A lysine on a surface helix, long enough to offer a nonpolar stem as well as a charged tip, marks one end of the binding site on inositol-tetrakisphosphate 1-kinase 1 from Arabidopsis thaliana. The ligand in this case is a 65-residue minibinder. All structures and all gains or losses in binding are computational predictions, unchecked by experiment.

Target sequence: SDSIQERYLVGYALAAKKQHSFIQPSLIEHSRQRGIDLVKLDPTKSLLEQGKLDCIIHKLYDVYWKENLHEFREKCPGVPVIDLPEAIERLHNRVSMLEVITQLRFPVSDSERFGVPEQVVVMDSSVLSGGGALGELKFPVIAKPLDADGSAKSHKMFLIYDQEGMKILKAPIVLQEFVNHGGVIFKVYVVGDHVKCVKRRSLPDISEEKIGTSKGSLPFSQISNLTAQEDKNIEYGEDRSLEKVEMPPLSFLTDLAKAMRESMGLNLFNFDVIRDAKDANRYLIIDINYFPGYAKMPSYEPVLTEFFWDMVTKKNHV

Starting binder: MFEDLIEYFFSEDNEEALELFLDLYENDPDFREFFDYDDYEDVLEFHDFYDSPLSDKYFDLITFY

Backbone model:
């Protein structure tokens, strides 16, 4: 045979915006050199008629697409579908999204601990006014829409300081513990067995004095008003550079990511982690996103190409 | 309506494209309906927004999970 030897066909079905961000010419070429042809699928036609696919990559959510995938999976059960709609849909609800984390068990060192922030779900708006909606949670809390479908509305969030602040909320809503975390979020990218973590600026810590005196609510769209004042007070003695922030131990993140991948049945995701300002060994997972932007992940092309190779050769398949 | 801009917003290292995107996202509800949150995050990641000076100017667009 020629120097290309075995060629594998990886079909993709992505909305135009995700396709432009993910299917870059550099990825196509790098994969092609490995023997992998990335081809665009037509989601309106039978997948059985679009070539002898060795793997499907997708981020489409409509019922028609899911039915098309179901038919394909029944006829071609040995072909990986990355990822299965039922696994992805767990992430579209903020309760089910983090539920997997509370159930994870894996060997950890004695030093690092993980969990999720305390949270409650309120399904009836009348409960929000009753004063008992928080249960044992204490203000401040972050109010997040229950639905986490990627829409702009699903990310309309508020910092709630007291019961008066609850008045602008409508059920269904998730009320989540706000944890001071040094203003830093760790974003952990997962591609199969590959794990990369980056640091990102996050909400500033709220001082004990501010917690006791703040009232009402603050939409996340207006955080700059609060942080501009706190930055003014802090800038006289504080370095805003993230360079000095210590990364979580790589072995801890790798073990956590592996456990999450296996429990969720997902191969392409990231998750957001904060480190408790009061306990440097306490980590909290606060968000999980299916199929994030990978274009600026370090080693994007070789990482994704190796992942495709593992899928088409059936290695590390979940 | 906004489809013609998709390729432009995913062109390499184009600060003008990023700033236009951010202005539209902040000010135009029809734009936010077309470029939903996942699309928004993809554009920001594509341009290294979080490490750029624009992240200070548009802080309210990024300060949360």
């Amino acid at each position: 045979s020629d120097s290309i030897q075995e060629r594998y066909l990886v079909g993709y079905a992505l909305a135009a915006k995700k396709q432009h961000s993910f299917i870059q010419p550099s990825l196509i070429e790098h994969s092609r050199q490995r023997g992998i042809d990335l081809v665009k699928l037509d989601p309106t036609k039978s997948l059985l008629e679009q070539g002898k696919l060795d793997c499907i990559i997708h981020k489409l959510y409509d019922v028609y697409w899911k039915e098309n995938l179901h038919e394909f999976r029944e006829k071609c059960p040995g072909v990986p579908v990355i990822d299965l709609p039922e696994a992805i849909e767990r992430l579209h609800n903020r309760v089910s999204m983090l539920e997997v984390i509370t159930q994870l068990r894996f060997p950890v060192s004695d030093s690092e601990r993980f969990g999720v922030p305390e949270q409650v779900v309120v399904m009836d708006s009348s409960v929000l006014s009753g004063g008992g909606a928080l249960g044992e949670l204490k203000f401040p809390v972050i109010a997040k829409p229950l639905d986490a479908d990627g829409s702009a509305k699903s990310h309309k969030m508020f910092l709630i300081y007291d019961q008066e602040g609850m008045k602008i909320l409508k059920a269904p809503i998730v009320l989540q513990e706000f944890v001071n975390h040094g203003g830093v979020i760790f974003k952990v990218y997962v591609v199969g067995d590959h794990v990369k973590c980056v640091k990102r600026r996050s909400l500033p810590d709220i001082s004990e004095e501010k917690i006791g005196t703040s009232k009402g609510s603050l939409p996340f769209s207006q955080i700059s008003n609060l942080t501009a004042q706190e930055d003014k007070n802090i800038e006289y003695g504080e370095d805003r550079s993230l360079e000095k922030v210590e990364m979580p131990p790589l072995s801890f993140l790798t073990d956590l990511a592996k456990a999450m991948r296996e429990s969720m049945g997902l191969n392409l995701f990231n998750f957001d982690v904060i480190r408790d300002a009061k306990d440097a060994n306490r980590y909290l997972i606060i968000d999980i996103n299916y199929f994030p932007g990978y274009a600026k992940m370090p080693s994007y092309e070789p990482v994704l190409t190796e992942f495709f190779w593992d899928m088409v050769t059936k290695k590390n398949h979940v | 309506m906004f489809e013609d801009l998709i390729e432009y917003f995913f062109s390499e290292d184009n600060e003008e494209a990023l700033e236009l995107f951010l202005d539209l996202y902040e000010n135009d509800p029809d734009f936010r309906e077309f470029f939903d949150y996942d699309d928004y995050e993809d554009v920001l990641e594509f341009h290294d927004f979080y490490d750029s000076p624009l992240s200070d100017k548009y802080f309210d667009l990024i300060t949360f999970y």

The lysine is target K17, surrounded by binder I6, F10, F35 and D39. Below, mutated residues belong to the binder and their partners to the target. Each mutant is compared with the template, the best design up to that point, which begins as the starting binder.

D60E + Y65L alters a helix 5 aspartate that hydrogen-bonds to target I223 and S224, and the terminal tyrosine, which lies against I142, F220 and I286. The mutant ranks far worse. No reliable binding mode emerges, and either the longer acid or the missing ring could be responsible.

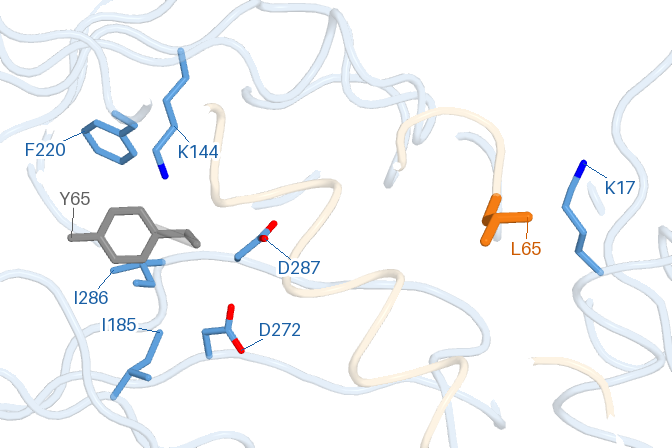
Y65L near target K144, F220 and I286, with the old side chain gray, the new one orange and target residues blue. Each close-up shows one of several predicted models, with close polar atoms joined by dashes; the text counts only contacts that most of the models share.

F59I + D60G changes the same aspartate and its neighbor, which rests on target R201, I223 and S224. Predicted affinity falls sharply, leaving the placement uncertain. A β-branched residue beside a glycine may weaken helix 5.

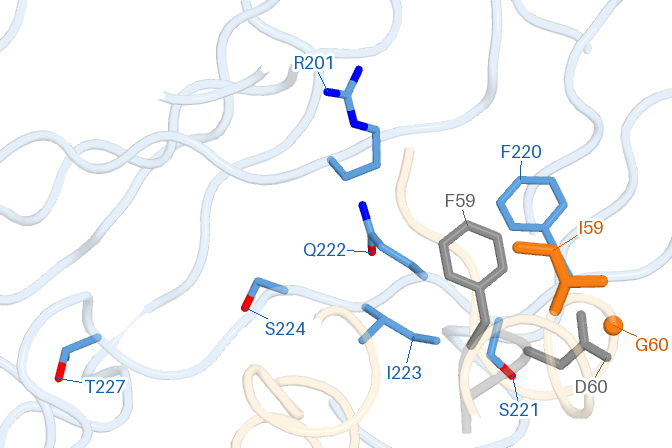
F59I and D60G with target R201, I223 and S224.

Y37R + F46Y + F64I replaces three aromatics. Y37 lies on target H155, Y37 and F46 hydrogen-bond through their backbones to G150 and K296, and F64 grazes F220. The ranking is essentially unchanged. R37 keeps both interactions, so a ring seems unnecessary there. Y46 loses its bond, while I64 reaches I185 and bonds through its backbone to S202.

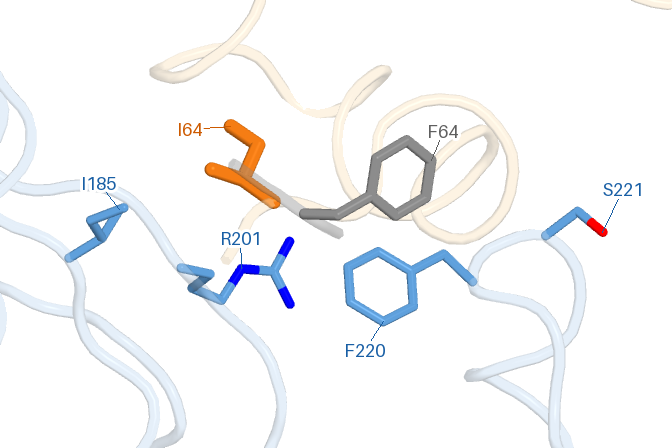
F64I beside target I185 and F220.

In D36Q + D38Y + D56K, D36 only skims the target's G150 loop, but D38 forms a salt bridge with K59, and D56 with R201 and R240. This mutant ranks much lower and has no dependable pose. Removing acids from basic partners, and setting a lysine near arginines, plausibly costs electrostatic attraction.

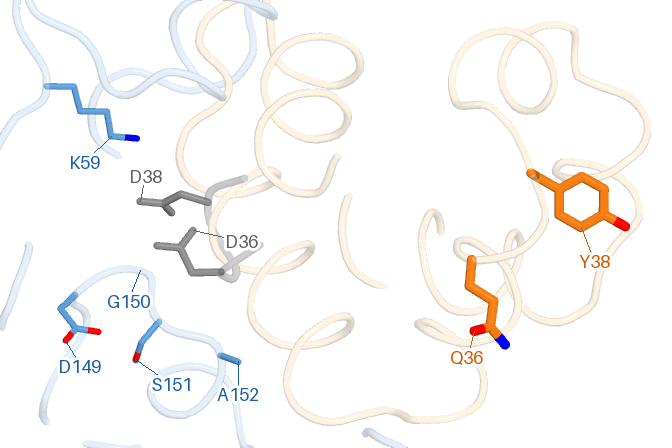
D36Q and D38Y with target K59 and G150.

Y25F + F35I + S55I affects a slight contact with target A152, packing against K17 and a hydrogen bond to R201, respectively. Predicted affinity is much lower. None of the new residues holds a steady contact, and binder I6, D38 and D42 also lose interactions, suggesting that the disturbance spreads.

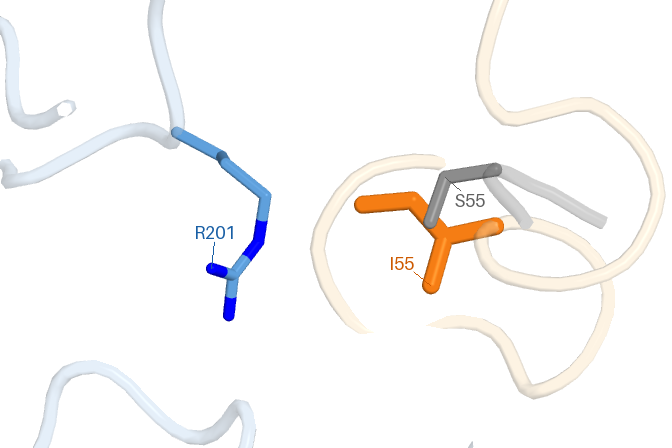
S55I and target R201.

D51E + F64G involves two loop residues: D51 has no regular partner, and F64 only brushes target F220. The pair ranks far worse, with no credible placement. So few contacts explain little, though glycine may make the tail too flexible.

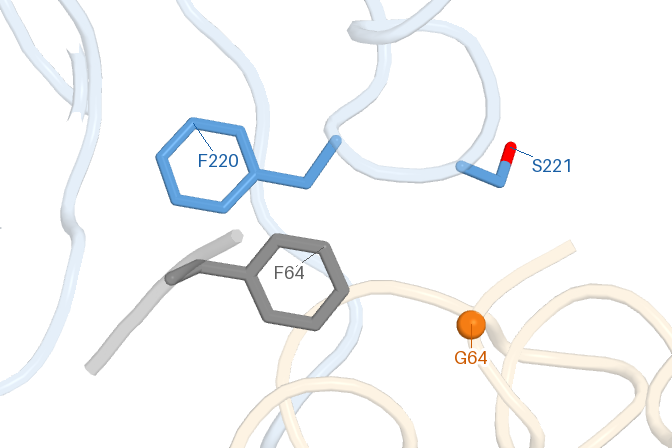
F64G near target F220 and S221.

E7L + D39E + F46W changes the residues that lie on target H20, pair with K17 and bond by the backbone to K296. Predicted affinity decreases steeply, and the complex is poorly defined. The longer acid may misalign the K17 salt bridge, or tryptophan may crowd its surroundings.

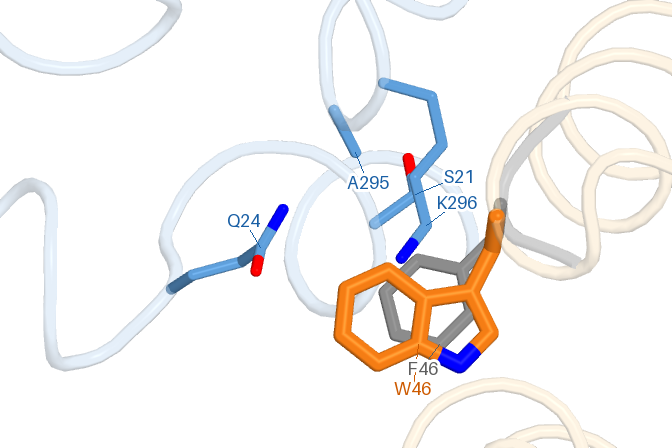
F46W with target Q24, A295 and K296.

T63I + F64E alters the tail, where T63 has no steady partner and F64 makes its glancing contact with target F220. The mutant ranks better and becomes the template. I63 nestles against S202, L203, F220 and I223, while E64 forms a salt bridge with K187 and backbone bonds to S202 and L203. Nonpolar packing and charge pairing together appear to outweigh the nearby like charge of D272, although their shares cannot be separated.

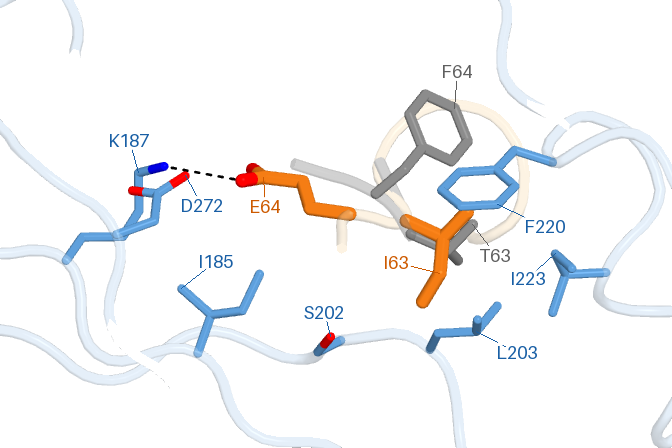
T63I and F64E among target K187, L203, F220, I223 and D272.

D36E + D60L + E64H replaces the residues that touch target G150, hydrogen-bond to I223 and S224, and pair with K187. Predicted affinity drops far below the template's, and no convincing pose remains. Histidine, mostly neutral, is probably a poor partner for lysine, and leucine lacks the polar group of D60.

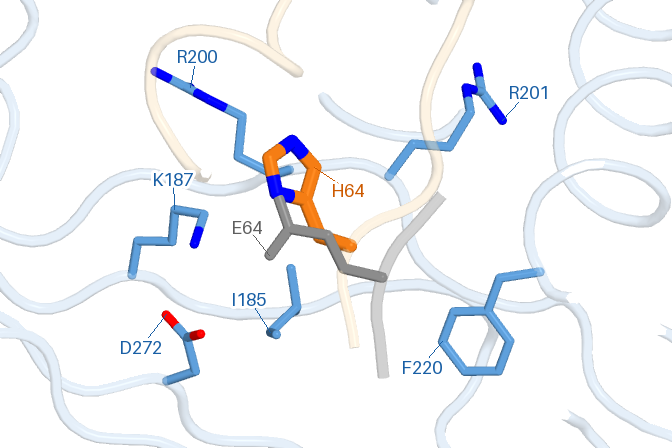
E64H with target K187 and D272.

In D36N + Y40M + D56E, D36 lies against target G150, Y40 has no steady target contact, and D56 now pairs only with R201. This combination ranks far higher, and all three mutations enter the template. N36 stays on G150, M40 still lacks a partner, and E56 bridges both R201 and R240. Glutamate's extra reach may help, but the modest contact changes do not fully explain so large a gain.

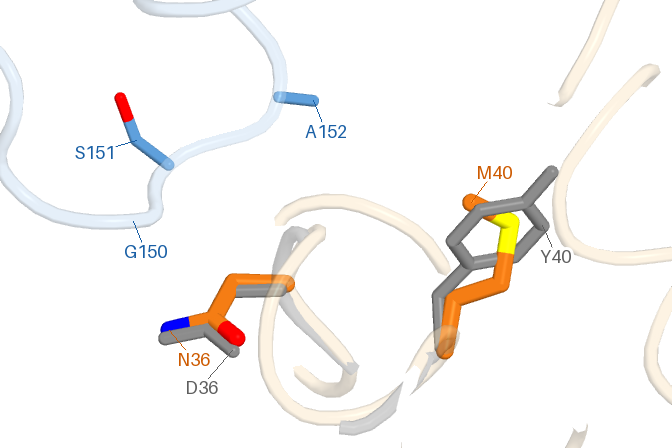
D36N and Y40M shown with target G150, S151 and A152.

D38L + F46T + I63D changes the partner of target K59, a ring now resting on A295, and the isoleucine beside L203 and F220. The result ranks much worse, without a trustworthy pose. Both exchanges of polarity look unfavorable: a hydrocarbon faces a lysine, and a carboxylate faces a nonpolar patch.

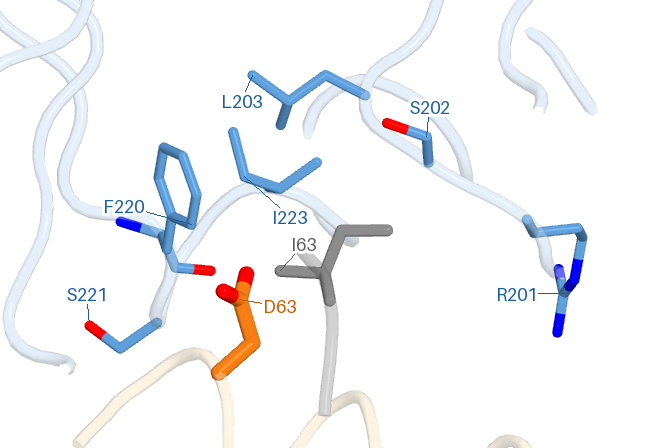
I63D with target L203, F220 and I223.

E12N + D39N + F46Y modifies a marginal contact with target Q24, the K17 salt bridge and the packing on A295. Predicted affinity is far lower, and the binding mode is unresolved. Since Y46 is tolerated in an earlier mutant, suspicion falls more on the lost charges, especially that of D39.

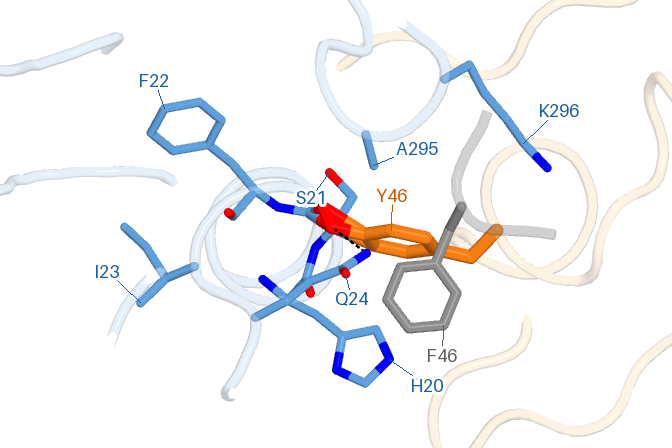
F46Y near target Q24, A295 and K296.

D39A + Y65N removes the acid at target K17 and the terminal ring, which now lies among I142, F178, H181, L203, F220 and I274. The mutant ranks far lower and cannot be placed with confidence. Alanine cannot form a salt bridge, and asparagine is probably too small and polar for that pocket.

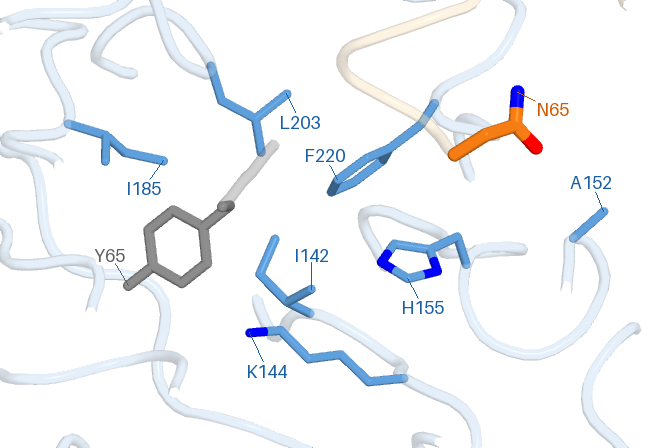
Y65N with target I142, L203 and F220.

E45M + D48E + E56Y alters three salt bridges: E45 to target R200, along with a hydrogen bond to Y189, D48 to K296, and E56 to R201 and R240. Predicted affinity holds about level. The bridges disappear, but M45 lies on Y189 and G293, E48 on K296, and Y56 on R201 and I234, with a hydrogen bond to R201. Packing apparently can substitute for charge pairing here.

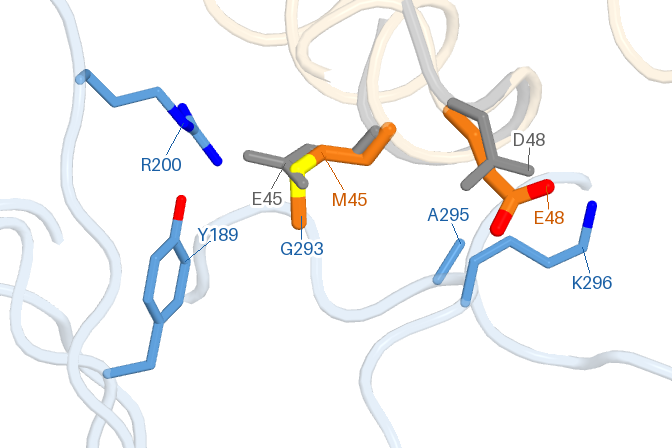
E45M and D48E with target Y189, R200 and K296.

In F10M + F34Y + D38G, F10 covers target K17, H20 and S21, the F34 backbone bonds to K17, and D38 engages K59 and G150. A large decrease in predicted affinity follows. The binder shifts: M10 and I6 leave the K17 helix, Y34 moves onto A152, and G38 only grazes A152 and H155. Two neighboring anchors seem to give way together.

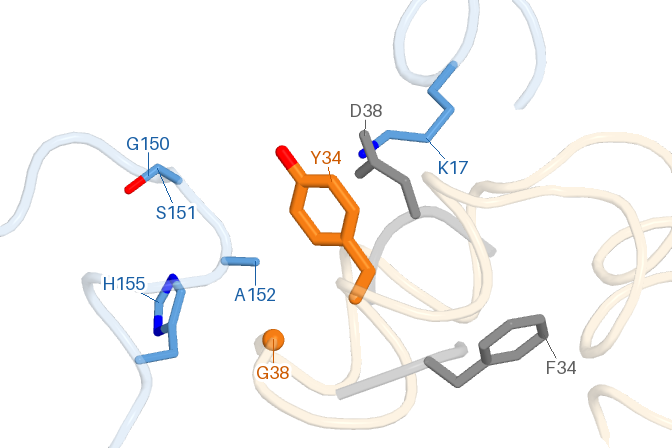
F34Y and D38G with target K17, G150, A152 and H155.

I6L + D38H + E64L changes the isoleucine on target A16, K17 and H20, and the acids paired with K59 and K187. It ranks far worse, with an uncertain pose. Losing both lysine partners is a likely cause, and the effect of I6L is hidden.

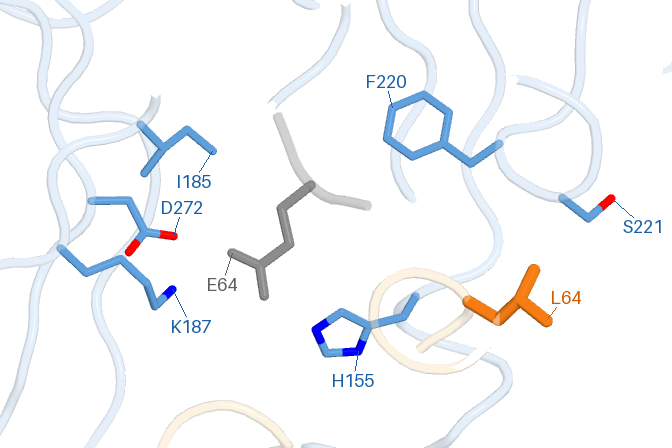
E64L with target K187 and D272.

D48G + E56D + D60S shortens the side chains that pair with target K296, bridge R201 and R240, and hydrogen-bond to I223 and S224. The mutant ranks about the same, so the template stays. G48 scarcely reaches K296, D56 keeps R201 and adds a hydrogen bond to N225, and S60 touches only S221. The D60 hydrogen bonds thus appear dispensable in this setting, and E56 may not be the sole source of the earlier gain.

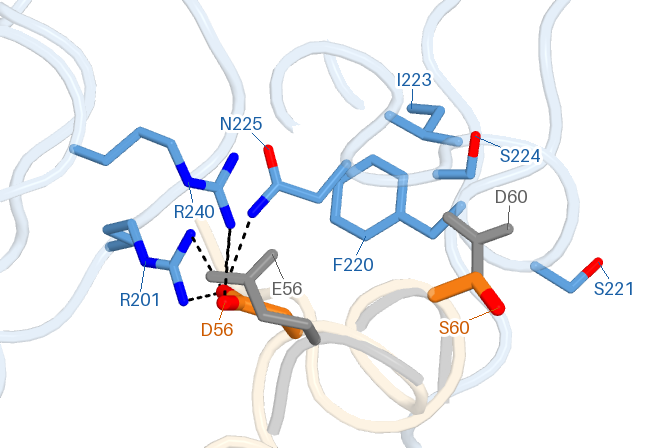
E56D and D60S with target R201, S221, S224 and N225.

The best design carries D36N + Y40M + D56E + T63I + F64E. It ranks far better than the starting binder, and its interface is predicted with confidence.

Final binder: MFEDLIEYFFSEDNEEALELFLDLYENDPDFREFFNYDDMEDVLEFHDFYDSPLSEKYFDLIIEY

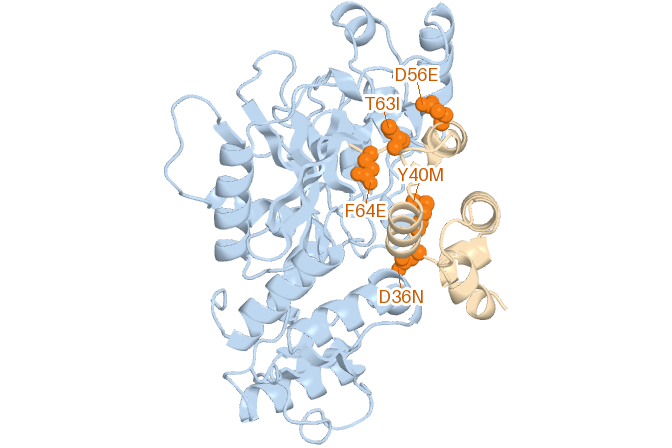
The final complex, with the target pale blue, the binder pale orange and side chains that differ from the start as orange spheres.

For this target, the predictions favor acids aimed at lysines, with nonpolar packing alongside. Binder D38 pairs with target K59, D39 with K17 and E64 with K187, while the unaltered D42 meets K18. Binder I6, F10 and F35 cover the K17 helix, and the tail suits an aliphatic residue at 63 and an aromatic at 65, against target L203 and F220. Binder positions 37, 45 and 48 look more permissive, position 56 accepts either acid or tyrosine, and position 60 accepts aspartate or serine.

The changes to avoid are replacing D38 or D39, even with glutamate at 39, neutralizing E64, putting a charge at 63, removing the ring at 65, and placing lysine at 56 among the target's arginines. Each occurs only together with other mutations, so these preferences remain inferences.